# Designing a minibinder for a Calothrix phage tail assembly protein

A tyrosine stands on a helix between two phenylalanines, with a strand and loops nearby. This is the site on our target, a phage tail assembly protein from an unclassified Calothrix, and facing it is a helical binder of 70 residues.

Target: MLTTEFEFTLPRGLMDEERVIHRHGVMRLATAKDEIIVQKDRRTQDSPAYGTLVMFSQVILKLGNLSQITPEQLENLFSFDLSYLREFYDRINQQGNAQIPVICPSCNHKFRQELMLSGEL

Starting binder: GPPPAEMSFEEAEALLDRMLDRGDLSRRTLERVIEAFQGFVDRNAGEPRSSNVFQATAFIRVLERELARN

Folding the sequences together gives this model.
């Protein structure tokens, strides 16, 4: 049974313009299309850190009662919650499974080649 | 309440919430919350892809980073 959507709860919560706190959300697994969208967004090119918010806006399917989830709304995340979401994102997309293994007999442990397009988030 | 290593996910979450509400990022408090989530993860190793296990693992990583800054 393959699960592609994972529930999470923000420790502090995202405050919207009406000062309502949104905590309960669902994140889906990222796809190659999501990576392309993030890399093509000009805000990512201006600030690689912004690419994280663009990715989260793509993969967060639900957050409280927000009608839309946009990078601009996510700018208001508390720093603890942002750090938590980055770790949660990494865990559910797990272990760099998309990495291309590079095996070098003399290196003992293979160089872990991750195409860092998603890792820049 | 129960010892940290025996806490449910919800109990560990409540401990984290209290830490954040009080602004208490002391080494002792961070270690206690980490122990609670680590205990939960250890007892639920048979369900490694559950949302609660992923959440607990993420909390541990964030809290360990905070601990290293102290």
């Amino acid at each position: 049974m393959l699960t592609t959507e994972f529930e999470f709860t923000l420790p502090r919560g995202l405050m919207d313009e009406e000062r309502v706190i949104h905590r309960h959300g669902v994140m889906r697994l990222a796809t190659a299309k999501d990576e392309i969208i993030v890399q093509k967004d000009r805000r990512t090119q201006d600030s690689p850190a912004y690419g994280t918010l663009v990715m989260f806006s793509q993969v967060i399917l639900k957050l409280g009662n927000l009608s839309q989830i946009t990078p601009e709304q996510l700018e208001n995340l508390f720093s603890f919650d942002l750090s938590y979401l980055r770790e949660f994102y990494d865990r559910i997309n797990q272990q760099g499974n998309a990495q291309i293994p590079v095996i070098c007999p003399s290196c003992n442990h293979k160089f872990r080649q991750e195409l860092m397009l998603s890792g820049e988030l | 309440g129960p010892p940290p290593a025996e806490m449910s996910f919800e109990e560990a979450e409540a401990l984290l919430d209290r830490m954040l509400d009080r602004g208490d990022l002391s080494r002792r408090t961070l270690e206690r919350v980490i122990e609670a989530f680590q205990g939960f993860v250890d007892r639920n190793a048979g369900e490694p892809r559950s949302s609660n296990v992923f959440q607990a693992t993420a909390f541990i990583r964030v809290l360990e980073r905070e601990l290293a800054r102290n």

All structures and changes in binding here are computed, not measured. Each design edits the template, the best binder so far, and is compared with it.

## Design 1: Q55R+F59M

On the binder's third helix, Gln55 packs against target Phe8 and Phe88 and hydrogen-bonds to Tyr84 and the Thr9 backbone. Binder Phe59 rests on target Pro11 and Tyr84. The binder bearing Q55R+F59M is predicted to underperform the template. No reliable pose emerges. Arginine may fit the glutamine's niche poorly, but either edit could be responsible.

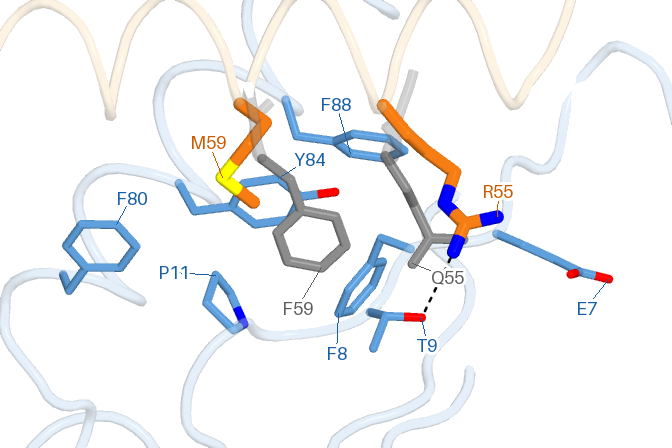
Q55R+F59M near target Phe8, Thr9, Pro11 and Tyr84, with old side chains gray, new ones orange and target residues blue. The close-ups each come from a single predicted structure, whose polar contacts are dashed; the text follows the consensus of the predictions, so the two can differ.

## Design 2: F54Y

Binder Phe54, also on helix 3, lies against target Phe6, Phe88, Arg91 and Ile92. F54Y is predicted to reduce affinity. The complex cannot be placed with confidence; perhaps this largely nonpolar pocket offers the added hydroxyl neither room nor a partner.

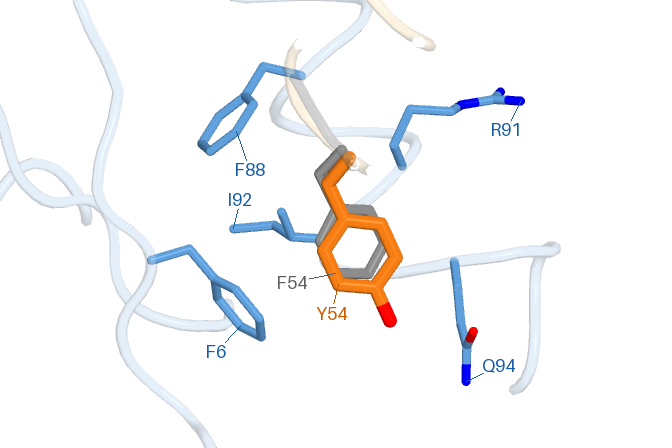
F54Y laid onto the template's pose, near target Phe6, Phe88, Arg91 and Ile92.

## Design 3: A58Y

One turn along, binder Ala58 nestles against target Tyr84, Glu87 and Phe88. In the model, A58Y makes the binder less sticky toward the target. The pose is uncertain. The helices probably approach too closely here to admit a ring.

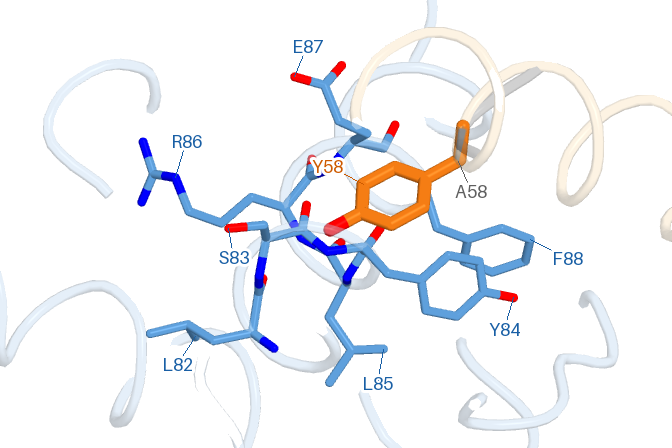
A58Y laid onto the template's pose, near target Tyr84, Glu87 and Phe88.

## Design 4: T57V

Binder Thr57, on helix 3, touches target Arg91. The T57V variant's predicted engagement with the target intensifies greatly. The binder shifts, and Val57 meets both Arg91 and Ile100 of the target. Valine keeps threonine's branched shape but trades a hydroxyl for a methyl, which likely suits isoleucine and the hydrocarbon stem of arginine. This design becomes the template.

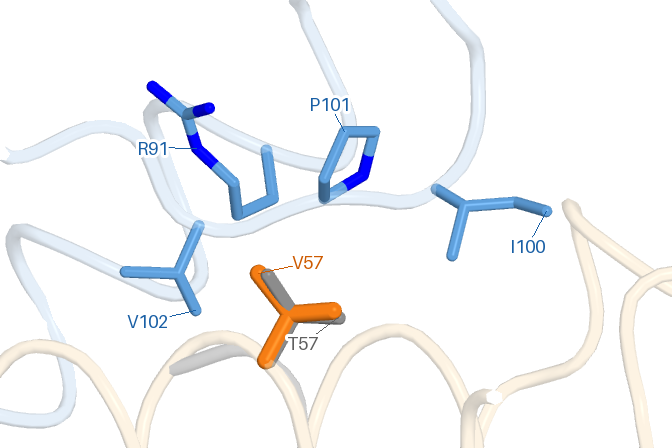
T57V, with the old binder laid onto the new pose, near target Arg91 and Ile100.

## Design 5: V62A

Binder Val62, further along helix 3, packs against target Phe80, Ser83 and Tyr84. V62A is expected to make the binder far less potent at binding. No dependable pose remains. Removing two methyl groups plausibly leaves a gap beside the target's aromatic rings.

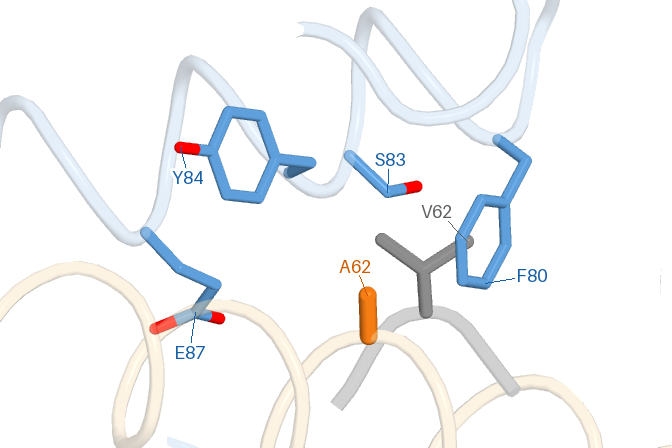
V62A near target Phe80, Ser83 and Tyr84.

## Design 6: V62A+R65W

The same alanine edit now comes with replacement of binder Arg65, which forms a salt bridge with target Glu87. The pair greatly weakens predicted binding, and the pose is again unresolved. Tryptophan cannot make that salt bridge and offers no evident rescue, but V62A alone already costs heavily, so Arg65's own worth stays unclear.

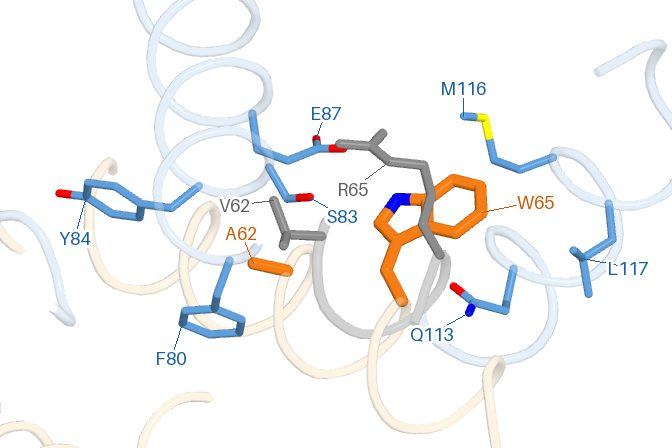
V62A+R65W near target Phe80, Ser83, Tyr84 and Glu87.

## Design 7: L20Y+Q55E

Binder Leu20, on helix 1, touches target Pro11, Arg12 and Phe80, while binder Gln55 bonds to target Thr9 and Tyr84. The binder bearing L20Y+Q55E is predicted to perform like the template.

In a shifted pose, Tyr20 keeps target Arg12 and Phe80 but leaves Pro11, and binder Phe59 reaches Phe80. Glu55 retains the glutamine's hydrogen bonds and packing, probably because it has the same length and can also accept hydrogen bonds. Neither edit is kept.

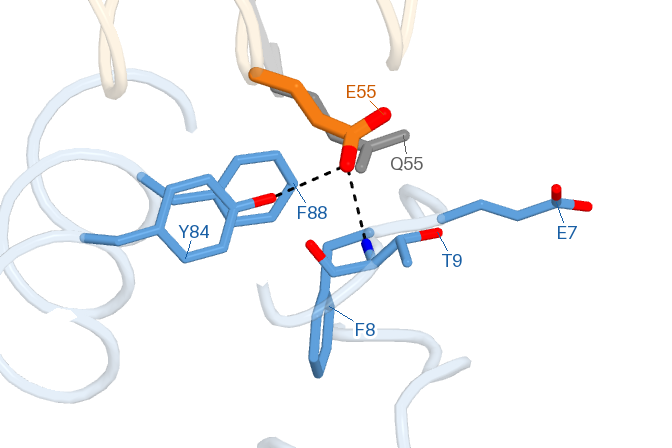
Q55E near target Phe8, Thr9, Tyr84 and Phe88.

## Design 8: A58D

We return to binder Ala58, tucked against target Tyr84, Glu87 and Phe88. A58D is predicted to reduce affinity sharply. No trustworthy pose is found. Aspartate would bury a negative charge beside target Glu87, and together with the tyrosine result this suggests a need for something small and nonpolar.

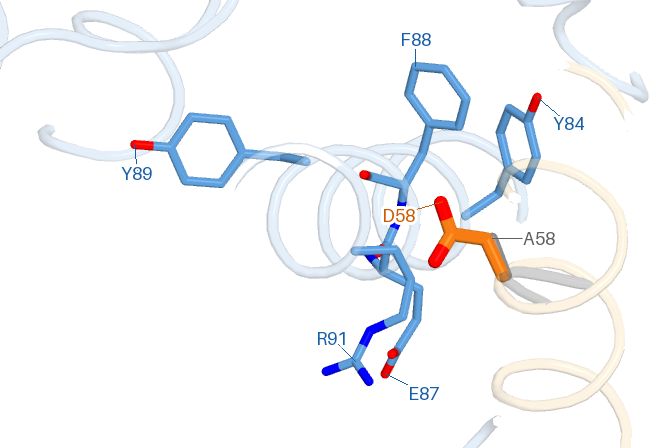
A58D laid onto the template's pose, near target Tyr84, Glu87 and Phe88.

## Design 9: E31R

Binder Glu31, on helix 2, makes no lasting contact with the target. As modelled, E31R renders the binder far stickier. The pose shifts, yet Arg31 has no stable target partner either, so the contacts do not explain the gain. The edit joins T57V in the template.

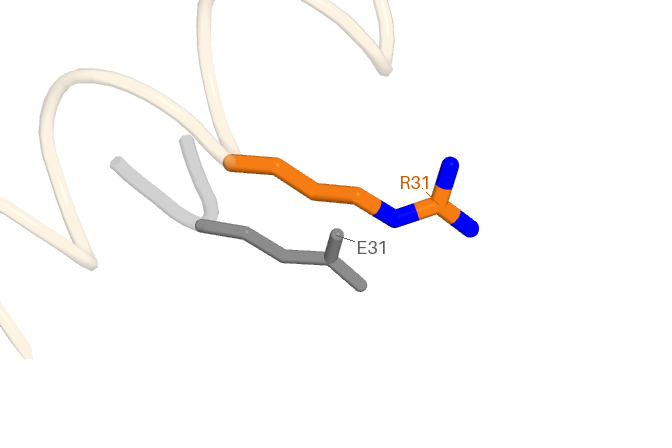
E31R, with no target residue close enough to be drawn.

## Design 10: V62H

In this template, binder Val62 touches target Glu87 as well as Phe80, Ser83 and Tyr84. The V62H variant's predicted engagement fades steeply. Its placement is uncertain. With both smaller alanine and larger, polar histidine faring badly, this spot seems to want a compact hydrophobe that fills it.

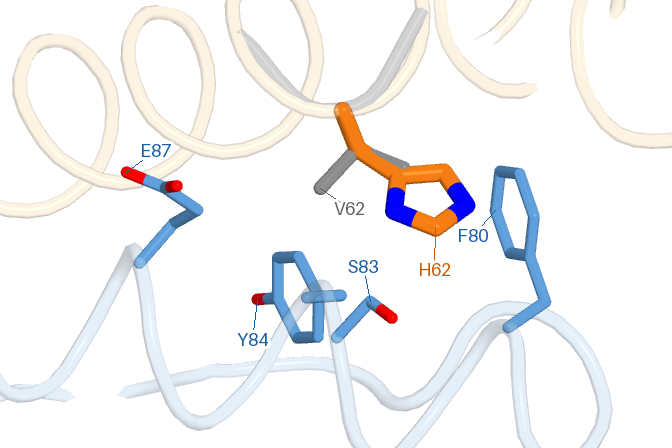
V62H laid onto the template's pose, near target Phe80, Ser83, Tyr84 and Glu87.

## Design 11: L16F+L20N

On helix 1, binder Leu16 touches target Phe80, and binder Leu20 touches target Pro11, Arg12 and Phe80. L16F+L20N is expected to leave the binder about equally potent.

Phe16 spans target Pro11 and Phe80, Asn20 swaps its packing for a hydrogen bond to target Arg12, and binder Val62 loses target Glu87. The ring may cover surface that Leu20 vacates. The template is unchanged.

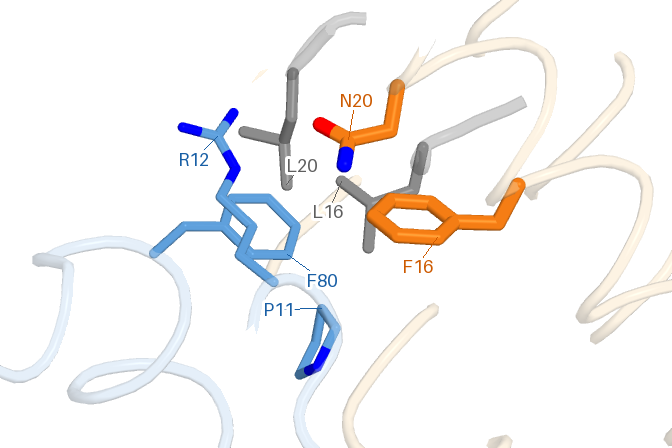
L16F+L20N near target Pro11, Arg12 and Phe80.

## Design 12: E13Q+F59L

Binder Glu13, on helix 1, only grazes target Thr9, while binder Phe59 lies on target Pro11 and Tyr84. E13Q+F59L improves predicted binding.

Gln13 still just brushes Thr9, and Leu59 keeps only Tyr84. Binder Leu20 and Val62 lose target Phe80 and Glu87, respectively. These losses do not account for a gain. Removing a charge or trimming a ring could help, but neither edit is tested alone. Both enter the template.

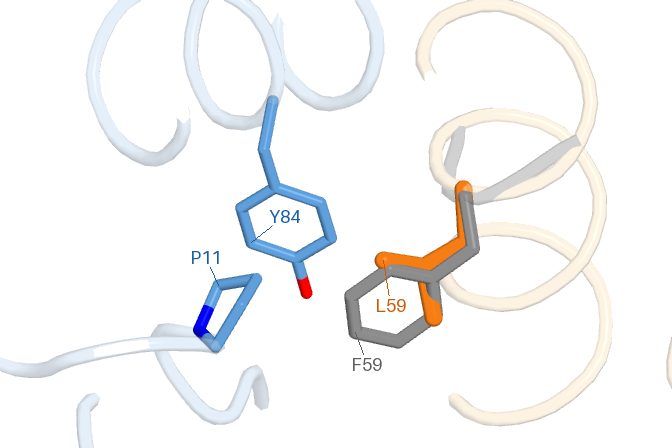
F59L, with the old binder laid onto the new pose, near target Pro11 and Tyr84.

## Design 13: Q13F

Binder Gln13 sits at the rim, scarcely reaching target Thr9. The binder bearing Q13F is predicted to match the template. The pose moves, Phe13 packs against target Thr9 and Pro11, and binder Leu16 also reaches Pro11. Extra contact at this edge apparently adds little, and Gln13 stays.

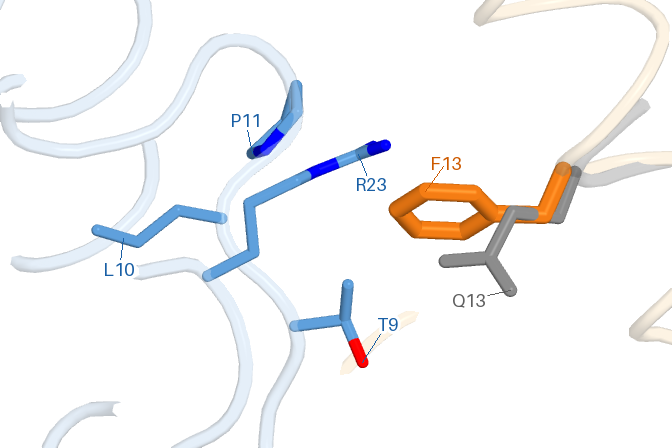
Q13F near target Thr9 and Pro11.

## Design 14: Q55N

Binder Gln55 now hydrogen-bonds to target Tyr84 and the backbone of both Glu7 and Thr9, while packing against Phe8 and Phe88. Q55N is predicted to reduce affinity.

In the shifted pose, Asn55 keeps all of these except the Thr9 bond, and binder Val62 regains target Glu87. Asparagine is one methylene shorter. Since glutamate kept the Thr9 bond in design 7, reach probably matters here.

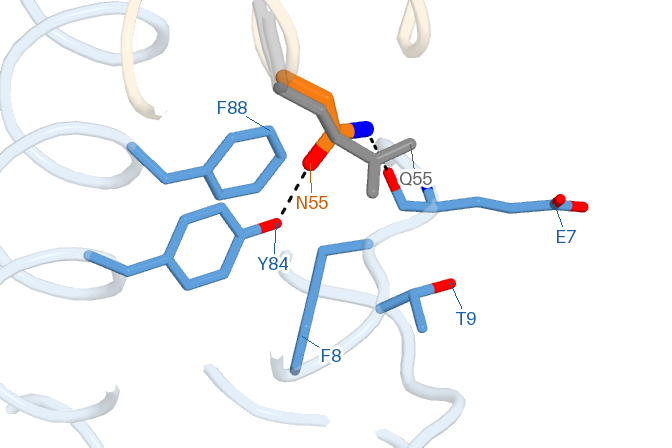
Q55N near target Glu7, Phe8, Thr9, Tyr84 and Phe88.

## Design 15: R61K

Binder Arg61, on helix 3, packs against target Glu87 and lies near the like-charged target Arg91. In the model, R61K makes the binder no more or less sticky. Lys61 has the same neighbours, and binder Gln13 settles against target Thr9. Either long, positive side chain seems to serve, and Arg61 is retained.

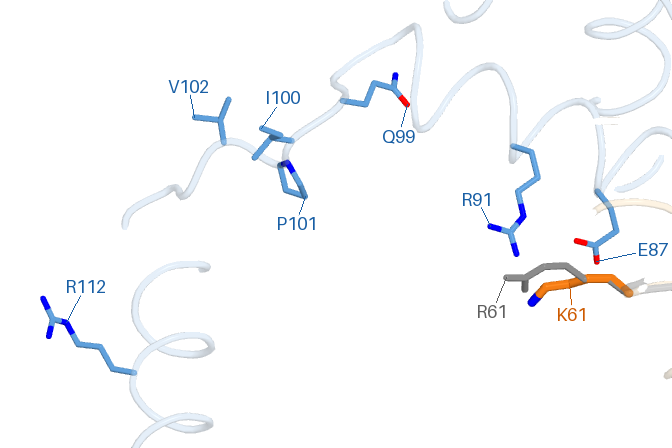
R61K near target Glu87 and Arg91.

## Design 16: E64R

Binder Glu64, on helix 3, has no persistent target contact. The E64R variant's predicted engagement remains steady. The pose shifts, but Arg64 finds no regular partner, and the edit is dropped. The same swap helped at binder position 31, so added positive charge does not appear to be a general recipe.

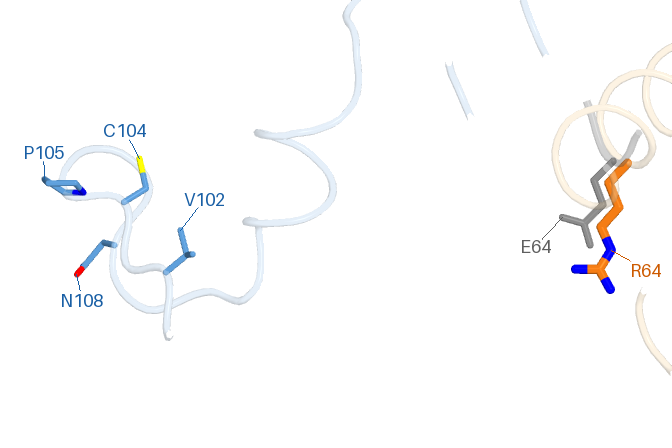
E64R near target Val102, Cys104, Pro105 and Asn108.

## Design 17: A5S+F54P

Binder Ala5 lies in a loop without steady target contact, while binder Phe54 occupies the pocket of target Phe6, Phe88, Arg91 and Ile92. A5S+F54P is expected to make the binder far less potent.

The pose shifts. Ser5 stays unengaged and Pro54 loses target Phe6. Binder Leu20 leaves target Arg12, and binder Arg49 loses its hydrogen bond to the target's Thr3 backbone. Proline, which is smaller and can distort a helix, is the likelier cause, though the edits are not separated.

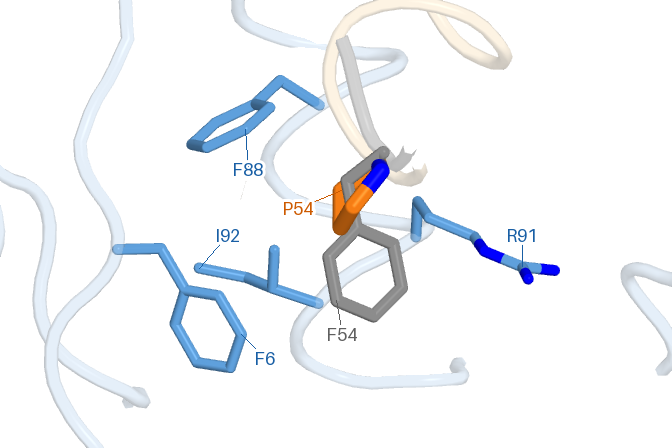
F54P near target Phe6, Phe88, Arg91 and Ile92.

## What this target wants

The best binder is design 12, carrying E13Q+E31R+T57V+F59L. It is predicted to bind far better than the start, with a confidently modelled interface.

Final binder: GPPPAEMSFEEAQALLDRMLDRGDLSRRTLRRVIEAFQGFVDRNAGEPRSSNVFQAVALIRVLERELARN

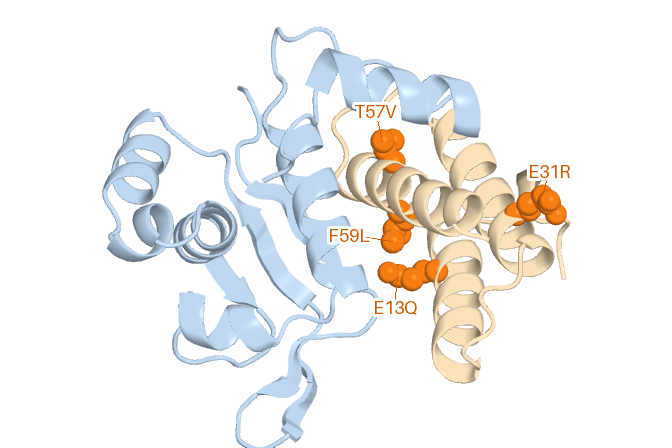
The final complex, with the target pale blue, the binder pale orange and side chains that differ from the start as orange spheres.

The predictions favor a close-fitting helix 3. They prefer binder Phe54 in the pocket by target Phe6 and Phe88, tiny Ala58 against target Tyr84 and Glu87, and compact Val62 against target Phe80 and Tyr84. Binder position 55 seems to need glutamine's length and hydrogen bonding to link the target's strand with Tyr84. At binder position 57, valine beats threonine beside target Arg91.

Around this core, binder Arg65 and Asp17 pair with target Glu87 and Arg23, and binder position 61 takes arginine or lysine. Helix 1 appears more forgiving at positions 13, 16 and 20. Binder Arg31 is favored without a structural explanation, and Gln13 and Leu59 are supported only as a pair.

On the binder, the predictions argue against a hydroxyl or probably proline at 54, a shortened side chain at 55, bulk or negative charge at 58, and either a smaller or a bulky polar residue at 62.